The target was a transcriptional regulator of the ArsR family.

Target sequence: MARLTKNDDKPAITDPAALGVAADQASEFLKSLANPVRLRILCMLADGEATVGEITDRLAARQSLVSQHLALLRKDGLVSATRDGQSIRYALADIRVERLIGVLYETFCPRG

Starting minibinder sequence: MSEFERLVAAFHRALREGDKEGMMDALDDVFEYMEENKGGPDSKEQADAYMALQDQLVDFLLENEQ

Folding the sequences together gives this model.
Amino acid sequence: MARLTKNDDKPAITDPAALGVAADQASEFLKSLANPVRLRILCMLADGEATVGEITDRLAARQSLVSQHLALLRKDGLVSATRDGQSIRYALADIRVERLIGVLYETFCPRG
Amino acid sequence: MSEFERLVAAFHRALREGDKEGMMDALDDVFEYMEENKGGPDSKEQADAYMALQDQLVDFLLENEQ
């Protein structure tokens, strides 16, 4: 008798283990993004590459705070940093971020 | 010791002391120096050092934040 009799016999039968794994993965991904400064950075980078200075100026934020979030995002593989001569340029590096930012934009900024 | 090296040393002193705010202040100073001294011959090394300071700050945060 593996688990127990079903005590939720009102809902339709589904595969709860597969839903649980997907939910855990989605939850961890969302936690890595759940910060207003990080989301603003990611939205900027969805429009194109940017330097720390450009991000700092656009967000009107403390540079070291922006740098902290960029380094966290880079460590998690969500952005990449490349040398462009004397500058360091950041770009999105995870397709899931690109997809999510698109959905958020459509949801919260429908049309001008 | 160069001005840039002094600013980086301030970051490392703050790191040894476990002083997060001091590290962030030092990182601001390093960035401001780099912006004011734009196209100098040491710009590549300075950009590399700045990236390393970012990484050290994050490593500190991950070890000391819950």
């Amino acid at each position: 008798m593996a688990r127990l009799t079903k005590n939720d016999d009102k809902p339709a039968i589904t595969d709860p283990a597969a839903l649980g794994v997907a939910a855990d993965q989605a939850s961890e991904f969302l936690k890595s993004l759940a910060n207003p400064v990080r989301l603003r950075i990611l939205c900027m980078l969805a429009d194109g590459e940017a330097t720390v200075g450009e991000i700092t100026d656009r967000l009107a934020a403390r540079q070291s705070l922006v740098s902290q979030h960029l380094a966290l995002l880079r460590k998690d593989g969500l952005v990449s940093a490349t040398r462009d001569g004397q500058s360091i340029r950041y770009a999105l590096a995870d397709i899931r971020v690109e997809r999510l930012i698109g959905v958020l934009y459509e949801t919260f900024c429908p049309r001008g | 010791m160069s001005e840039f090296e002094r600013l980086v040393a301030a970051f490392h002193r703050a790191l040894r002391e476990g002083d997060k705010e001091g590290m962030m202040d030092a990182l601001d100073d390093v960035f401001e120096y780099m912006e004011e001294n734009k196209g100098g011959p040491d710009s590549k090394e300075q950009a590399d050092a700045y990236m390393a300071l970012q990484d050290q700050l994050v490593d500190f945060l991950l070890e000391n934040e819950q």

All structures and binding effects described here were predicted by computation, not measured.

The first variant carried A47E and Y50W in binder helix 3, where A47 rested against target I88 and Y50 hydrogen-bonded to target Q63 and S67. The pair was predicted to be tolerated, and the starting sequence remained the working design. E47 added a salt bridge to target R83, while W50 traded the tyrosine's hydrogen bonds for contact with target V52. Gain and loss may have cancelled.

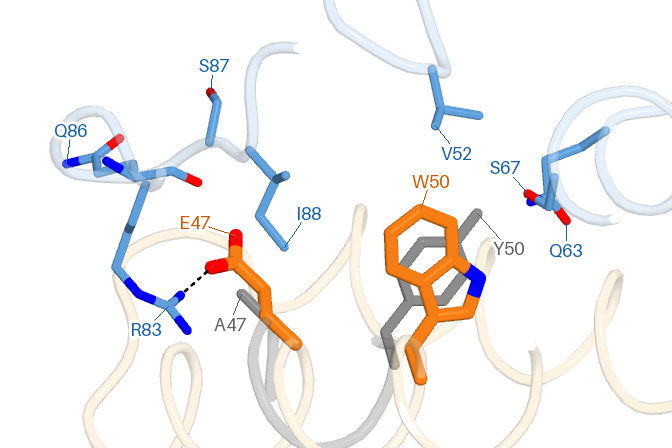
Y50W and A47E near target V52, Q63, S67 and R83, with old side chains gray, new ones orange and target residues blue. In every panel, a dashed line is a polar contact in that particular model; a bond that most other predictions lack is treated as absent in the text.

K38N changed a loop residue that grazed target Q86, and Q54H removed a helix 3 glutamine that hydrogen-bonded to target S67, R74 and Y90. Predicted binding was greatly reduced. No reliable complex emerged, but the shorter, stiffer histidine plausibly could not sustain that polar network.

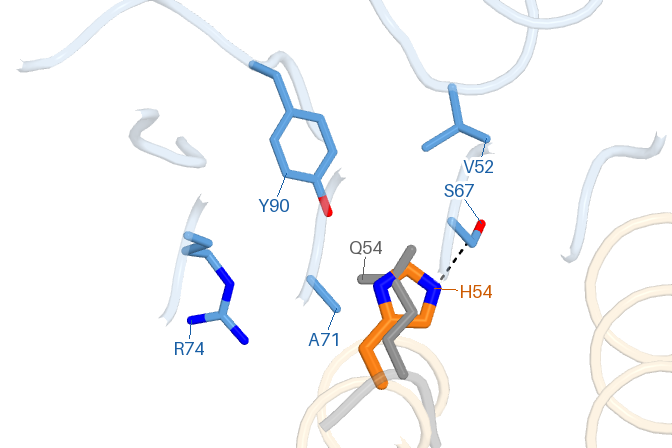
Q54H beside target S67, R74 and Y90.

Next came D28E in helix 2, with D55W and V58F in helix 3. The aspartates formed salt bridges with target R62 and R74, respectively, and V58 lay against target A71 and L72. The predicted effect was strongly negative. The binder could not be placed with confidence; every replacement was larger, so crowding was a possible cause.

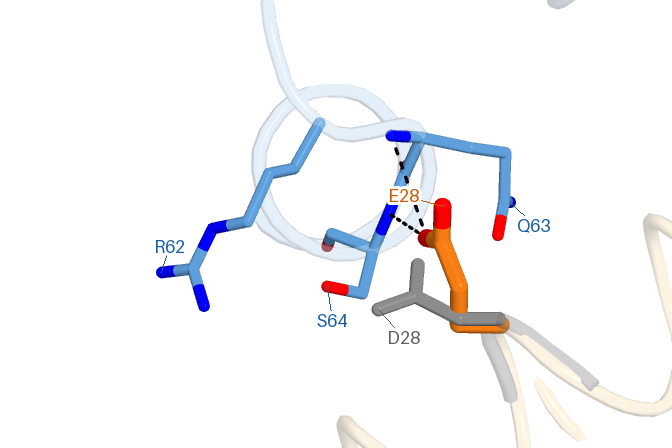
D28E beside target R62, Q63 and S64.

E21M replaced a helix 2 salt-bridge partner of target R62, and L57K a helix 3 leucine that brushed target Q68. This variant was predicted to bind worse. K57 hydrogen-bonded to target Q68 and the S64 backbone, but the salt bridge vanished, as did the bonds from binder Y50 and Q54 to target S67. These losses probably outweighed the gains.

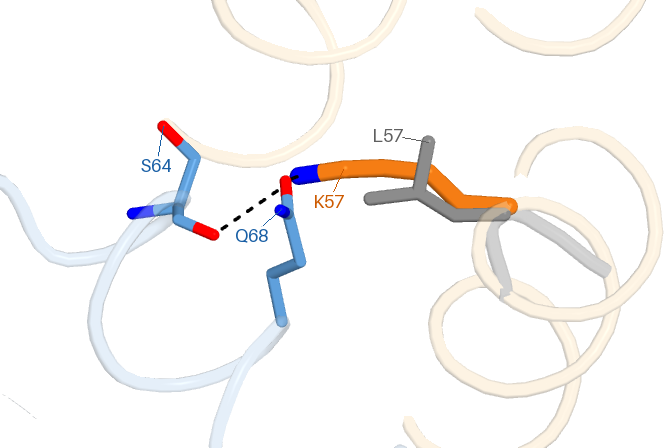
L57K near target S64 and Q68.

The loop mutation K38P was combined with S43Q and K44E early in helix 3. S43 touched target Q86, while the lysines only skimmed target Q86 and R83, respectively. The set was predicted to be advantageous and entered the working design. Q43 hydrogen-bonded to the target Q86 backbone, E44 settled against target R83, and binder M34, Q46 and A47 gained contacts with Q86. Glutamine's reach, a negative charge near arginine or a proline-stiffened loop could each have helped.

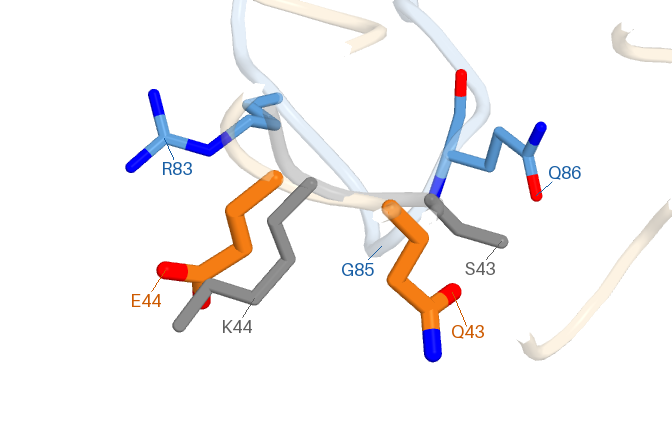
S43Q and K44E near target R83, G85 and Q86.

L27A and D28T altered helix 2 residues that engaged target Q63 and S64, with D28 also pairing with target R62; N37V altered a loop residue near target Q86. Together they were predicted to be severely damaging. V37 gained a backbone hydrogen bond to Q86, but A27 and T28 kept little or no contact, and binder E21 and M24 lost hold of R62. Short, neutral threonine probably could not replace the carboxylate.

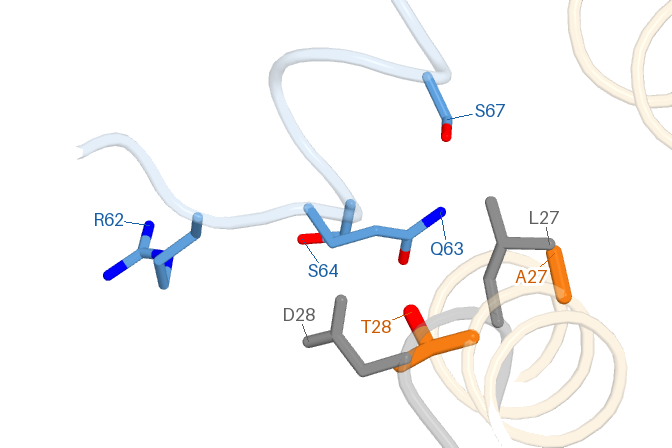
D28T and L27A near target R62, Q63 and S64.

K20Y in helix 2 and L61V in helix 3 both faced target Q68, which K20 scarcely reached and L61 leaned on. Predicted binding was improved, and both mutations joined the working design. Y20 lay against Q68 and hydrogen-bonded to it, while V61 kept only light contact; binder V58 and L62 gained contacts with target Q68 and L72, respectively. A ring with a polar tip plausibly suited the glutamine, although neither mutation was tested alone.

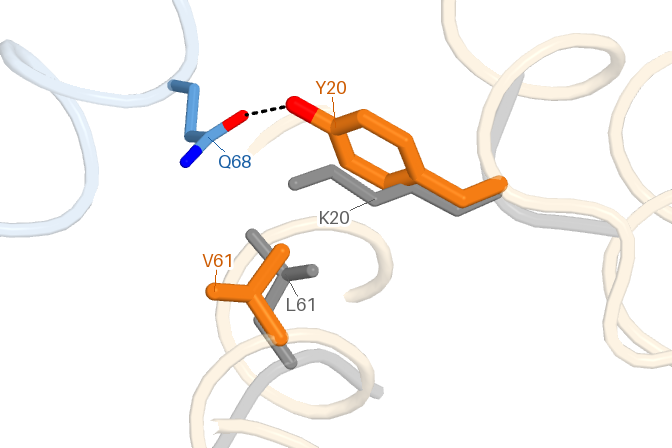
K20Y and L61V around target Q68.

E17N, away from the interface in helix 1, accompanied M51F and V58A. In helix 3, M51 contacted target R74 and I88, and V58 contacted target Q68, A71 and L72. Predicted binding was essentially unchanged, so the working design stood. F51 added target A81 and A58 exchanged Q68 for target K75, suggesting that this surface allowed some repacking.

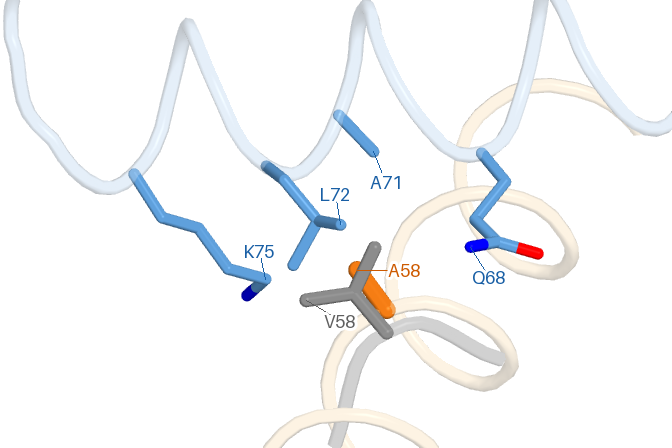
V58A near target Q68, A71, L72 and K75.

Another variant combined M34N, E44Y and Q54R. M34 in helix 2 held target Q86, E44 now only brushed target R83 and G85, and Q54 hydrogen-bonded to target S67 and Y90. The predicted effect was negative. R54 kept those partners and Y44 rested on G85, but binder N34, G39 and Q43 lost hydrogen bonds to Q86. Release of that target loop may have mattered more than the arginine.

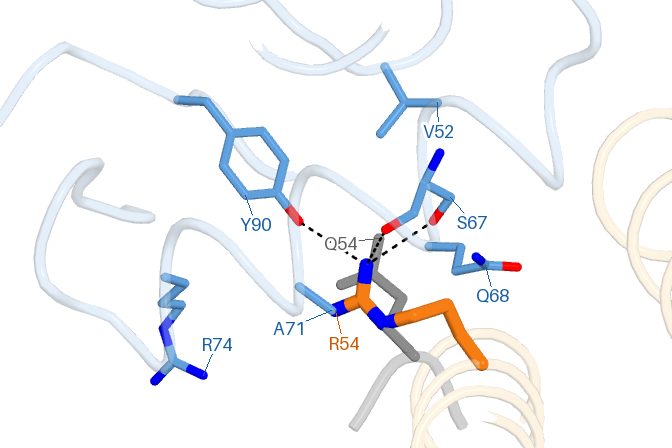
Q54R among target S67, A71, R74 and Y90.

D28L, N37T and V58F changed the aspartate bound to target R62 and S64, the asparagine near target Q86 and the valine against target Q68, A71 and L72. The variant was predicted to bind far worse. It gave no trustworthy arrangement to inspect, leaving both the lost charge and the bulky ring as candidate causes.

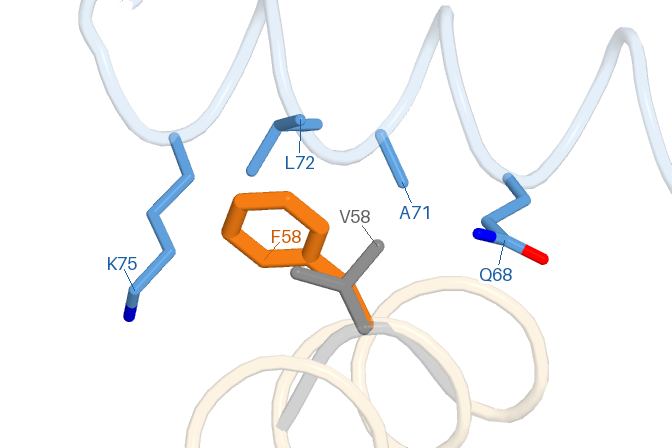
V58F, overlaid on the earlier design's binding position, near target Q68, A71, L72 and K75.

V58A shortened the same valine, this time alongside N64Y, at a helix 3 position without lasting target contact. The pair was predicted to be harmless but was not adopted. A58 touched target A71, L72 and K75, and Y64 stayed free. Binder V61 moved against target Q68, perhaps compensating for the smaller side chain.

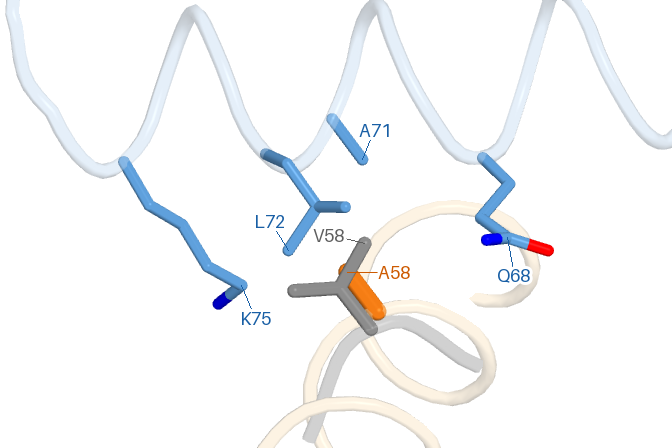
V58A facing target Q68, A71, L72 and K75.

In helix 2, D25Q removed a salt-bridge partner of target R62, and L27K replaced a leucine resting on target S64. Predicted binding was sharply reduced. K27 hydrogen-bonded to target S67 and the S64 backbone, but Q25 hardly reached R62 and binder M24 lost contacts. Removing an acid while adding a base probably suited this arginine-bearing patch poorly.

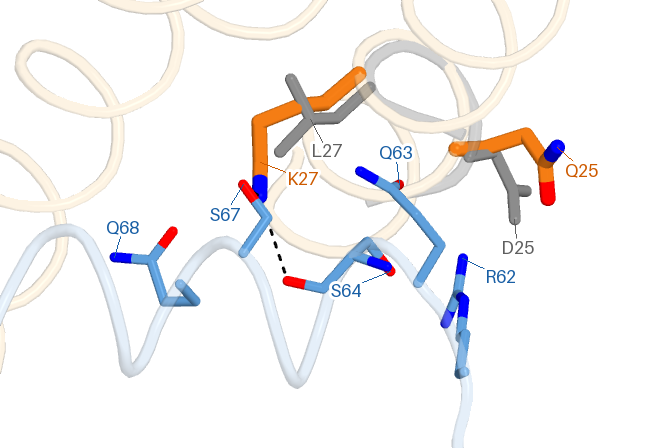
L27K and D25Q near target R62, S64 and S67.

A49M, at a helix 3 site with no stable target partner, was paired with V58A at the valine facing target Q68, A71 and L72. The predicted effect was neutral, and neither was kept. M49 found no partner, while A58 again retained A71 and L72, suggesting that a methyl group sufficed there.

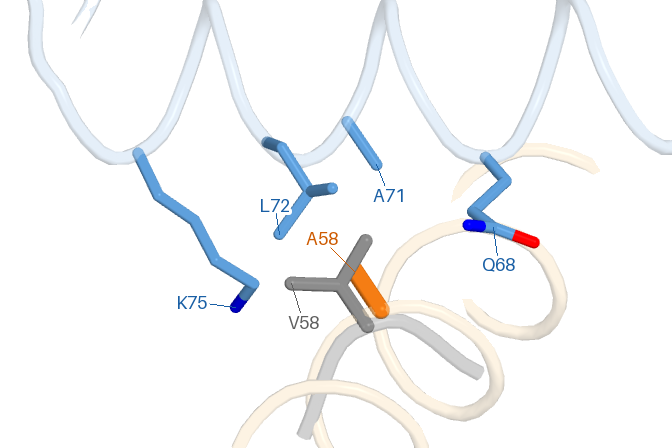
V58A beside target Q68, A71, L72 and K75.

F31T and M34N made helix 2 more polar where F31 covered target V52 and Q63 and M34 met target Q86. The combination was predicted to be harmful. T31 lost V52, N34 only grazed Q86, and binder G39 and Q43 again lost their bonds to it. Either reduced hydrophobic contact or the loosened loop could have been responsible.

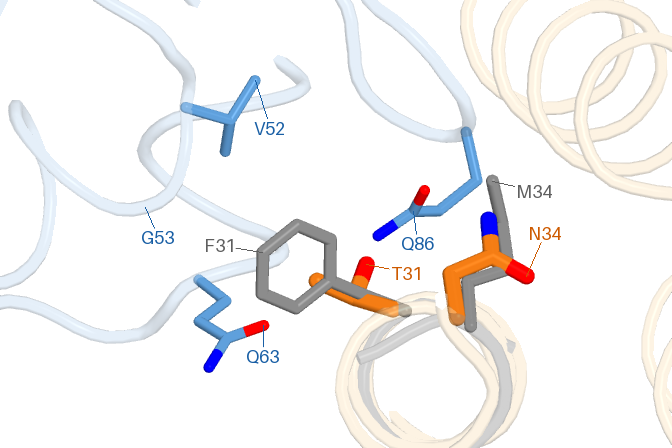
F31T and M34N near target V52, Q63 and Q86.

D25N neutralized an aspartate paired with target R62, while M34L replaced the methionine on target Q86. These mutations were predicted to be tolerated, leaving the working design as it was. N25 still hydrogen-bonded to R62, so this charge appeared dispensable. L34 touched Q86 only lightly, but neighboring bonds survived, unlike in the N34 variants.

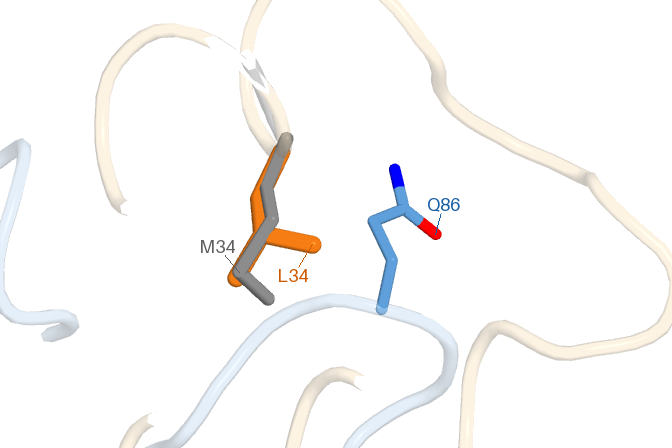
M34L beside target Q86.

Y50H, V58N and V61A ran along helix 3. Y50 hydrogen-bonded to target Q63 and S67, V58 contacted target Q68, A71 and L72, and V61 skimmed Q68. Predicted binding was about the same, and the set was not retained. H50 kept the Q63 bond, N58 kept A71 and L72, and A61 sat against Q68, which apparently preserved enough of the interface.

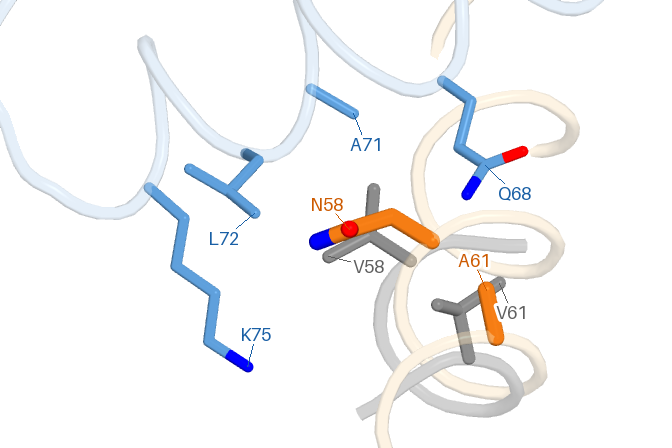
V58N and V61A near target Q68, A71 and L72.

M34L, facing target Q86, was also combined with Y50M, which removed the tyrosine that bonded to target Q63 and S67 and touched target I88. This variant was predicted to bind worse. L34 preserved the Q86 contacts, whereas M50 retained only I88. Because M34L had been tolerated alongside D25N, losing the polar aromatic side chain was the likelier cause.

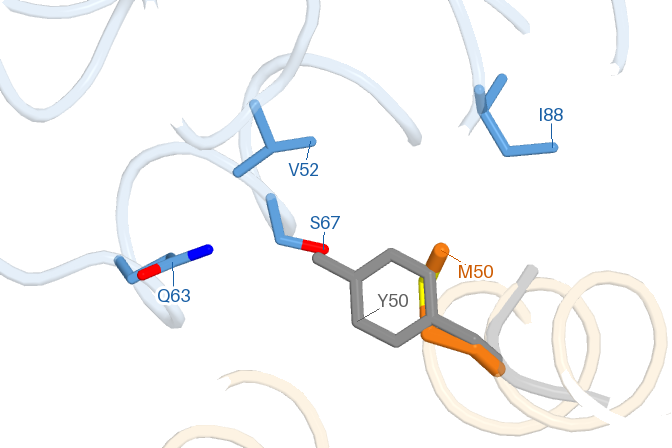
Y50M among target V52, Q63, S67 and I88.

The best design carried K20Y, K38P, S43Q, K44E and L61V and was predicted to bind far better than the start, with a confidently modelled interface.

Final sequence: MSEFERLVAAFHRALREGDYEGMMDALDDVFEYMEENPGGPDQEEQADAYMALQDQLVDFVLENEQ

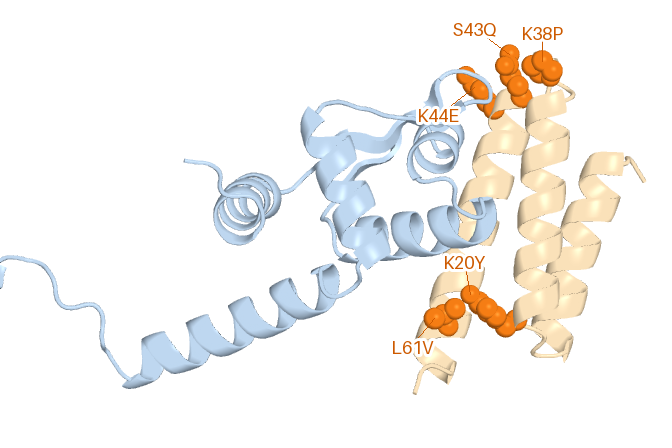
The final complex, with the target pale blue, the binder pale orange and side chains that differ from the start as orange spheres.

Overall, the predictions favored acidic binder residues opposite the target's basic ones: E21, D25 and D28 around R62, and D48, D55 and D59 against R83, R74 and K75. Asparagine was tolerated at binder position 25, but every variant replacing D28 fared far worse, though always with other mutations present.

Between these charges, they favored binder Q54 bonding to target S67 and Y90, Y20 on target Q68, F31 over target V52, and an aromatic residue capable of hydrogen bonding at position 50. The target's Q86 loop was best served by binder Q43, in company with P38 and E44, and by methionine or leucine at position 34. Binder position 58 accepted compact valine, alanine or asparagine. The changes to avoid, each judged only in combination, included F58, N34, M50, histidine or arginine at position 54, and a new lysine at 27 or 57 coupled with the loss of an acid facing target R62.